Student: What surface does the binder cover on 30S ribosomal protein S6 from Candidatus Nasuia deltocephalinicola?

The target is: MFKIYDLIIIYKFRKKYNFFNFILFLKNIIIYNNCIILNIENWGVLPFYYKIKGFKKGLFLLLKLKIDFSFLKILINYLKSNIFILRYFLTKIKKINYFINFFCLKKIKKKNVVKK

The starting 63-residue minibinder is: SEPERAIEENKRIIRENAETLTITPEQMQRFADQFRLARKQGDDKAAAEILRLYAEAERIAAN

The predicted pose of the binder on its target:
């Protein structure tokens, strides 16, 4: 059975790391598995209030997915094993997770990141 | 089995291309295609292993 999830991925920010290829691969494996990306948002680099694994900032990717549970388990295991990922959050909450936003949502609170 | 052969071939490809220090678009698509095939065949263990190997390829390419 397919259910809708919000997935937030915080990716390590370093020049040698290829965030773009990560996004392309992720889209490739999701779309071709009868799963649907309902929304994908690249929020770019956002600062943390305190360091996470030595990083002061990270790359935020937000996904709203319609996905079956067996694929979701495989996807989450991939995210857990990926050394480039600082944090991920998986929820059915339709709104942005306030705990993640608390770390990084300075730009959204200022309302100047994307001008809405 | 065919998914198991694909996994072993992917391991060999990773070793042979470690010197390039990058994942080419062709390599990326090959991993994605093999993942899709394993999922289509219902072999979720093979599918998970293919993603683990891709994560390893990503790690090697970043070094």
């Amino acid at each position: 059975m397919f259910k809708i999830y919000d997935l937030i991925i915080i990716y390590k920010f370093r020049k040698k790391y290829n965030f773009f290829n990560f996004i392309l691969f992720l889209k490739n494996i999701i779309i071709y598995n009868n799963c649907i990306i309902l929304n994908i948002e690249n929020w770019g680099v956002l600062p943390f209030y305190y360091k996470i694994k030595g990083f002061k900032k990270g790359l935020f990717l937000l996904l709203k997915l319609k996905i079956d549970f067996s694929f979701l388990k495989i996807l989450i295991n991939y995210l857990k094993s990926n050394i480039f990922i600082l944090r991920y959050f998986l929820t059915k909450i339709k709104k942005i997770n306030y705990f993640i936003n608390f770390f990084c949502l300075k730009k959204i609170k200022k309302k100047n990141v994307v001008k809405k | 089995s065919e998914p198991e052969r694909a996994i072993e071939e992917n391991k060999r490809i990773i070793r042979e291309n470690a010197e390039t220090l990058t994942i080419t678009p062709e390599q990326m698509q090959r991993f994605a295609d093999q993942f899709r095939l394993a999922r289509k065949q219902g072999d979720d263990k093979a599918a998970a292993e293919i993603l683990r190997l891709y994560a390893e390829a990503e790690r090697i390419a970043a070094n």

Tutor: A mostly helical face, where the target's F25, I29, F71, I74 and Y78 form a hydrophobic patch, with N28, Y32 and D68 nearby. The binder meets it with helices 2 and 3. All structures and outcomes here are computed, not measured.

Student: Would A32→L with R59→S help or hurt the interaction?

Tutor: Hurt, by prediction. In the starting binder, A32 on helix 2 rests against target N28, and R59 on helix 3 against target I83. The variant has no reliable pose, so crowding by leucine and loss of arginine's reach are only possibilities.

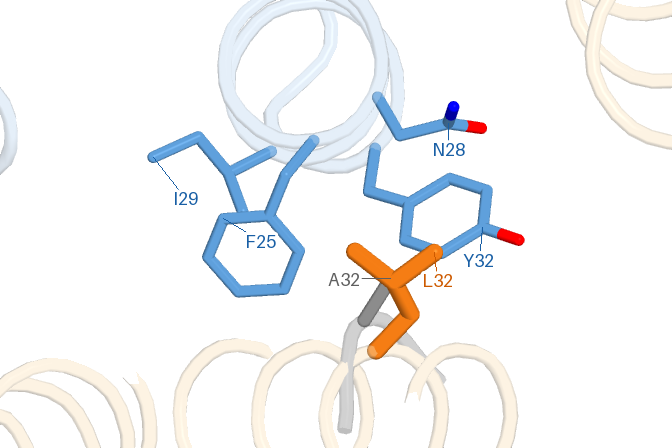
A32→L near target F25, N28, I29 and Y32, with the old side chain gray, the new orange and target residues blue. Throughout, dashed lines are the polar contacts of just the one model drawn; some don't hold up in repeat predictions, and the text doesn't count them.

Student: Could A32→V with Y54→T cost the binder some grip?

Tutor: Yes, the predicted grip loosens greatly. Binder Y54 lies against target F25 and Y78, which threonine may be too short to reach. No dependable complex emerges, and this round cannot separate the two mutations.

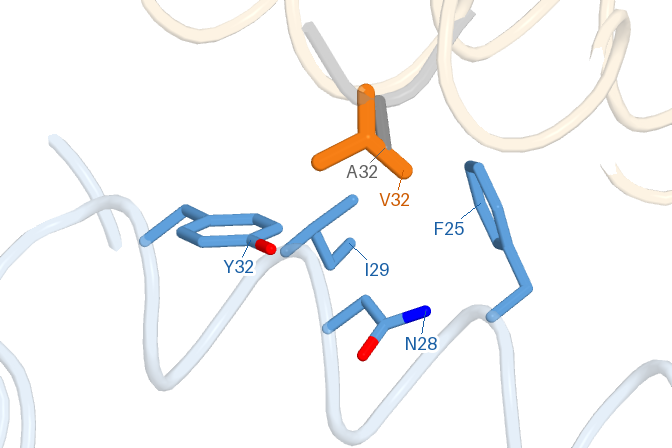
A32→V beside target F25, N28, I29 and Y32.

Student: For A32→Y with A48→M, which way does binding move?

Tutor: Sharply downward in the model, leaving the placement uncertain. Both binder alanines grow, one against target N28, the other grazing target I74. There may be too little room.

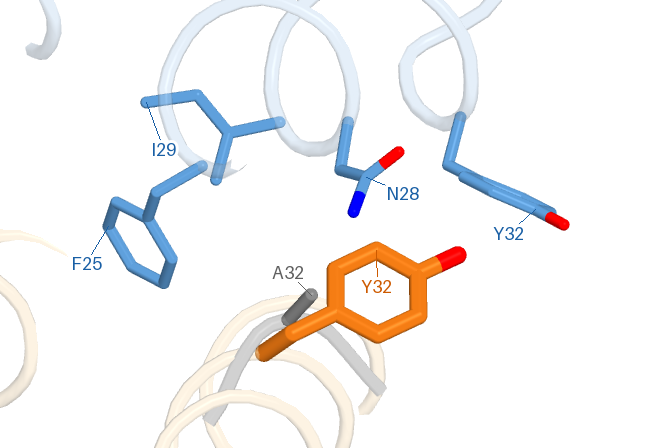
A32→Y beside target F25, N28, I29 and Y32.

Student: How would you summarise the effect of F35→W?

Tutor: Greatly reduced predicted binding. Binder F35, on helix 2, nestles among target I29, N33, F71 and I74. Tryptophan yields no trustworthy pose, suggesting that this pocket fits a single ring better than a fused pair.

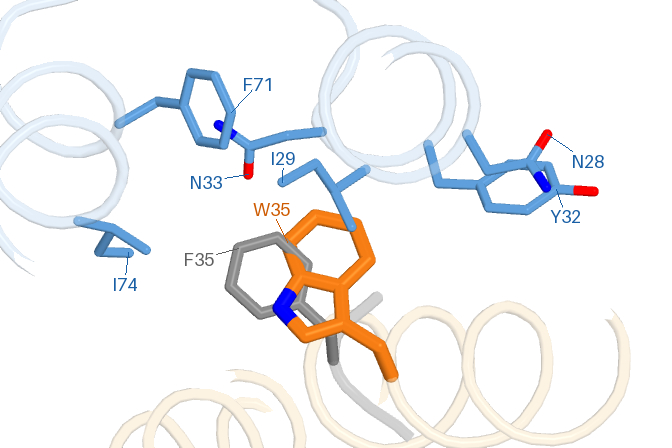
F35→W among target I29, N33, F71 and I74.

Student: R36→W: keep or toss?

Tutor: Toss; predicted binding is much worse. Binder R36 lies against target Y32, and arginine's flat, charged tip suits aromatic rings. Tryptophan's placement is unresolved, but it lacks that charge and flexibility.

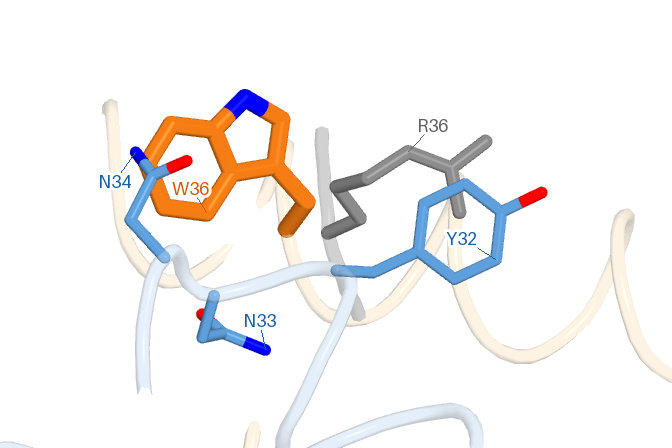
R36→W near target Y32, N33 and N34.

Student: Up, down or flat after R36→Y with A62→D?

Tutor: Down, the model says, with no settled pose. Besides replacing the arginine on target Y32, this puts a charge where binder A62, ending helix 3, touches target Y17 and F84. Either could be costly.

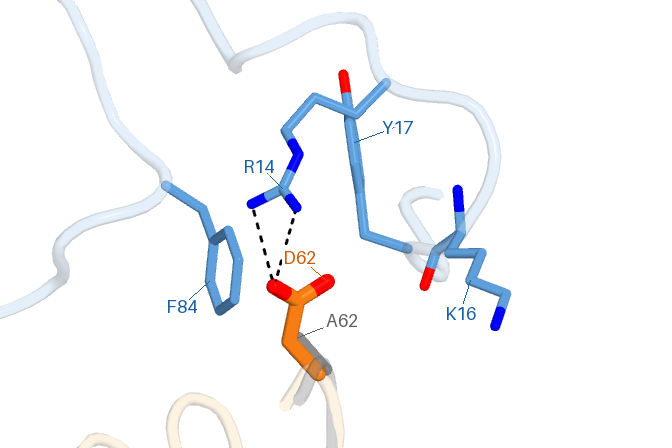
A62→D near target R14, K16, Y17 and F84.

Student: Would Q29→L with Y54→W help or hurt?

Tutor: It is predicted to hurt badly. Leucine cannot make binder Q29's hydrogen bond to target N28, and tryptophan may sit awkwardly against target F25 and Y78. Without a credible structure, that remains inference.

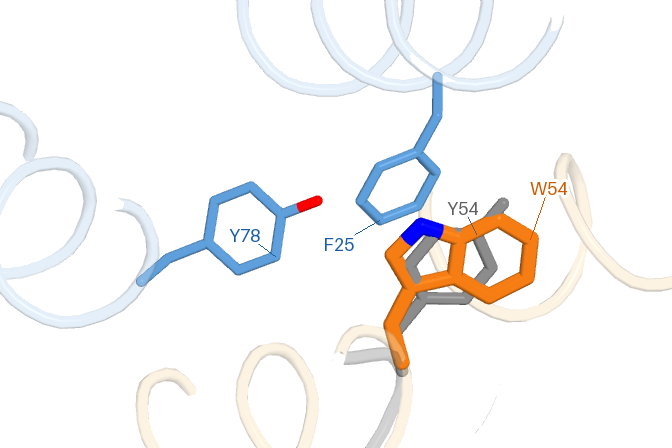
Y54→W beside target F25 and Y78.

Student: Could Y54→H with E58→F loosen the grip?

Tutor: Yes, severely, by prediction. Binder E58 hydrogen-bonds to target Y78 and N82, which phenylalanine cannot do, while histidine offers target F25 a smaller, more polar ring. Where either new ring would settle is unclear.

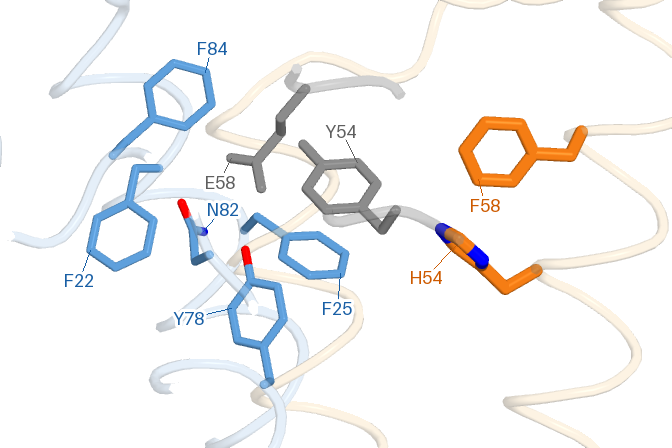
E58→F and Y54→H laid onto the earlier pose, near target F25, Y78, N82 and F84.

Student: Which way does binding go with T22→E and A32→V?

Tutor: Strongly upward in the model, so this replaces the starting design as the current lead. Where alanine touches target N28, valine also reaches F25 and Y32. Binder L51 gains target I74, though binder Q29 loses its hydrogen bond to N28. Binder position 22, in a loop, has no lasting target contact before or after. Valine's wider packing is a plausible cause, but it also appears in the losing pair with Y54→T, and neither mutation is tested alone.

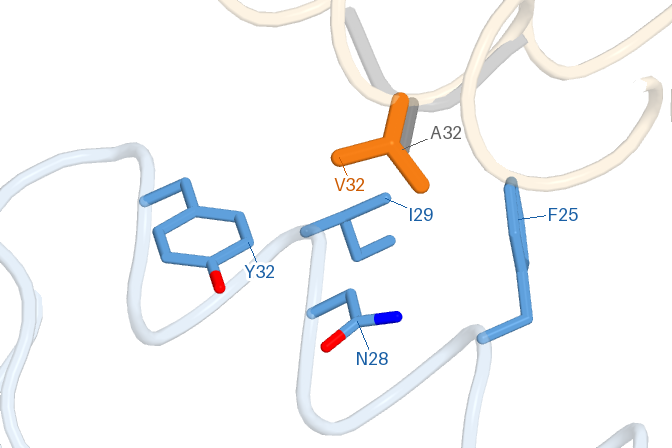
A32→V among target F25, N28, I29 and Y32.

Student: What is the consequence of M28→G?

Tutor: Much weaker predicted binding than the current lead. Binder M28, on helix 2, covers target N21, L24 and F25; glycine only brushes F25. Binder F31 closes onto F25, apparently without compensating. Glycine may also destabilise the helix.

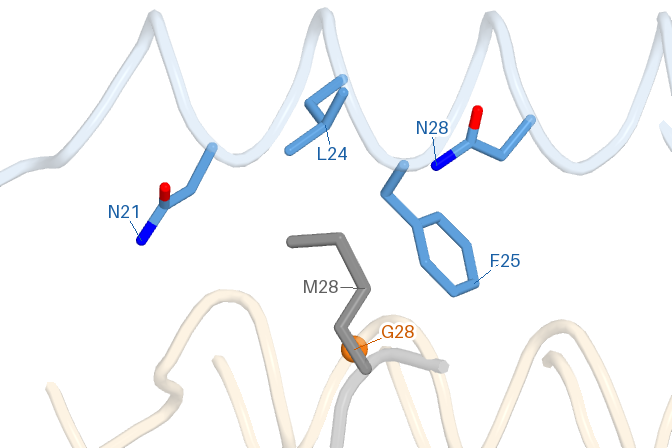
M28→G near target N21, L24, F25 and N28.

Student: F31→L with V32→I: keep or toss?

Tutor: Toss; computed binding falls steeply, with no convincing pose. In the current lead, binder F31 only skims target F25, while V32 fits against target F25, N28 and Y32. Isoleucine might overfill that space, or F31 might support the binder's fold.

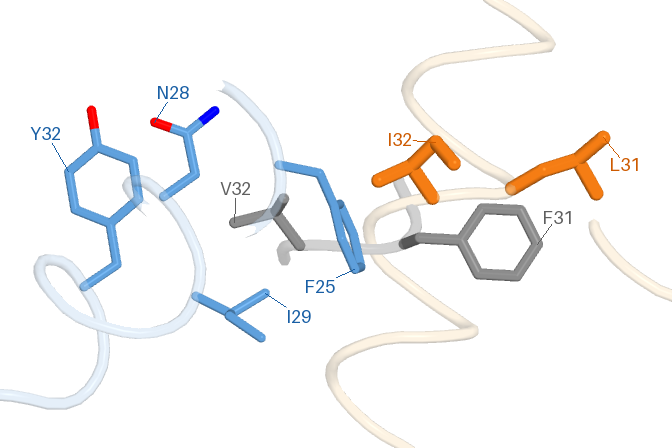
V32→I and F31→L laid onto the earlier pose, near target F25, N28, I29 and Y32.

Student: Up, down or flat after L51→M?

Tutor: Down, by prediction. From helix 3, both side chains touch target F25, I29, I74 and Y78, and binder V32 even gains target I29. The contacts don't explain the drop; perhaps flexible methionine costs more to hold still.

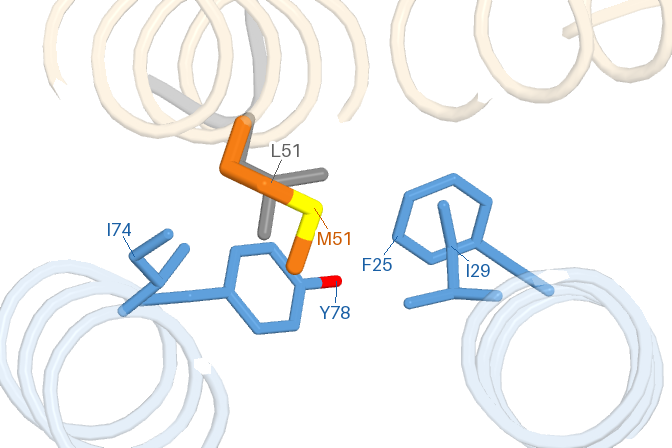
L51→M among target F25, I29, I74 and Y78.

Student: Would Y54→F help or hurt?

Tutor: Hurt, and heavily, in the model. The ring keeps target F25 but loses target Y78. Only a hydroxyl is removed, so it may help position the ring or suit a partly exposed site.

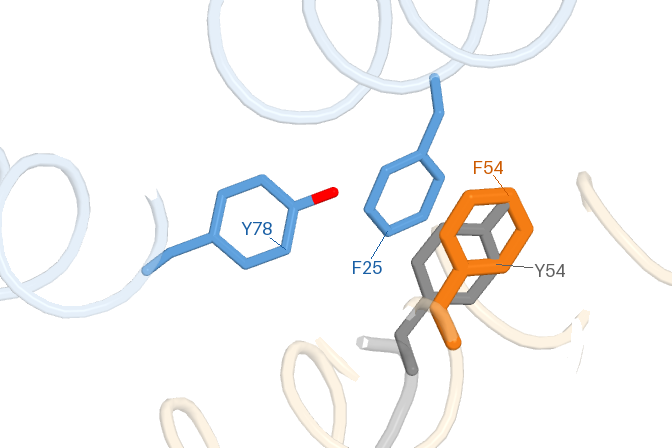
Y54→F beside target F25 and Y78.

Student: Could F35→L with A47→Y cost some grip?

Tutor: Yes, a great deal of predicted grip, and the pose becomes uncertain. Leucine may underfill the pocket around target I29 and F71, while tyrosine may crowd target I74, which binder A47 just grazes.

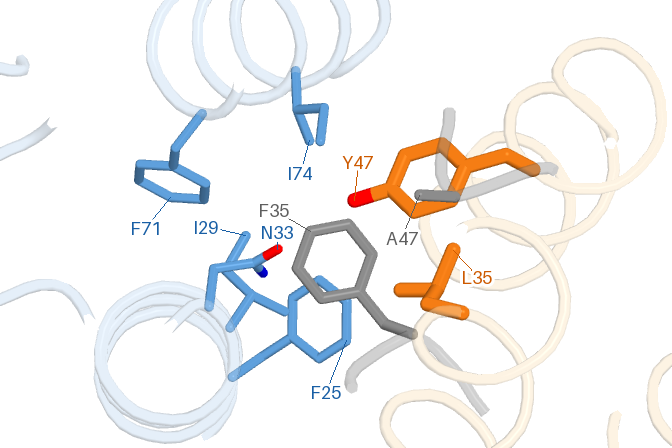
F35→L and A47→Y near target F25, I29, N33, F71 and I74.

Student: For I13→Y, which way does binding move?

Tutor: Upward, by prediction, and the mutation joins the current lead. Neither side chain at this helix 1 position steadily touches the target. Elsewhere, binder R36 gains hydrogen bonds to the backbone of target N28 and I31, while binder V32 loses target Y32, and binder R39 loses its hydrogen bond and packing with target N33. The effect looks indirect, perhaps a shift in how the helices sit.

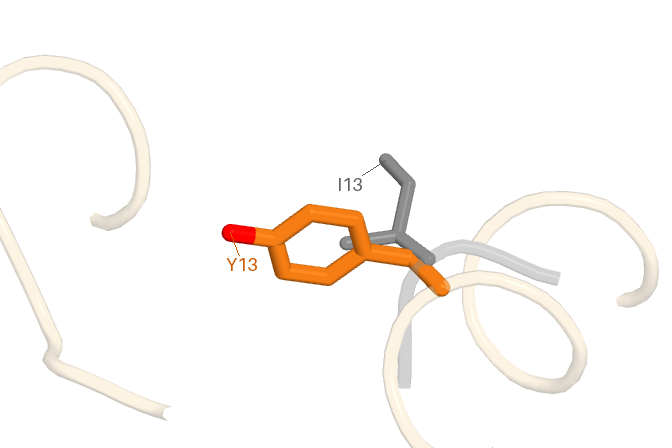
I13→Y, with no target residue close enough to draw.

Student: How would you summarise A47→I with L53→V?

Tutor: Greatly reduced predicted binding, without a reliable pose. On helix 3, binder A47 hardly reaches target I74, and L53 has no regular target contact. Both replacements are beta-branched and could strain the helix, or isoleucine could crowd I74.

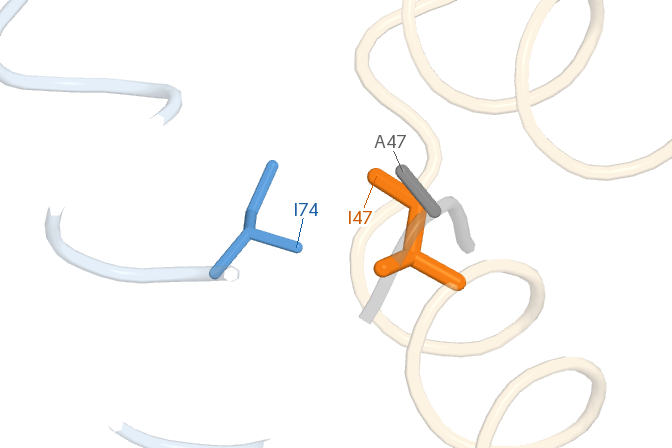
A47→I beside target I74.

Student: Which design is best overall?

Tutor: The one carrying I13→Y, T22→E and A32→V. It has a confidently modelled interface and is predicted to bind far better than the start.

Its sequence is: SEPERAIEENKRYIRENAETLEITPEQMQRFVDQFRLARKQGDDKAAAEILRLYAEAERIAAN

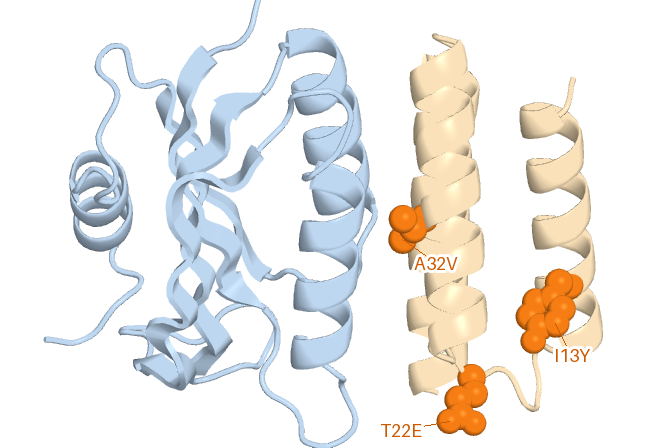
The final complex, target pale blue and binder pale orange, with side chains that differ from the start as orange spheres.

Student: So what does this target want from a binder?

Tutor: The predictions favor closely fitted hydrophobic side chains: the binder's long M28 and compact V32 against target F25, its F35 ring among target I29, F71 and I74, and leucine at 51 across the patch. They prefer tyrosine at binder 54, though its final contact is only with target F25, so touching Y78 may not be the whole reason.

Around that core, they favor keeping polar partners: binder R36 for target Y32 and the nearby backbone, and binder E58 for target Y78 and N82. Binder R39 forms a salt bridge with target D68, though no round tests it.

They disfavor glycine at binder 28, tryptophan at 35 or 36, methionine at 51 and phenylalanine at 54. Anything larger than valine at 32, or added bulk at 47 or 48, also looks risky, although that evidence comes only from paired mutations.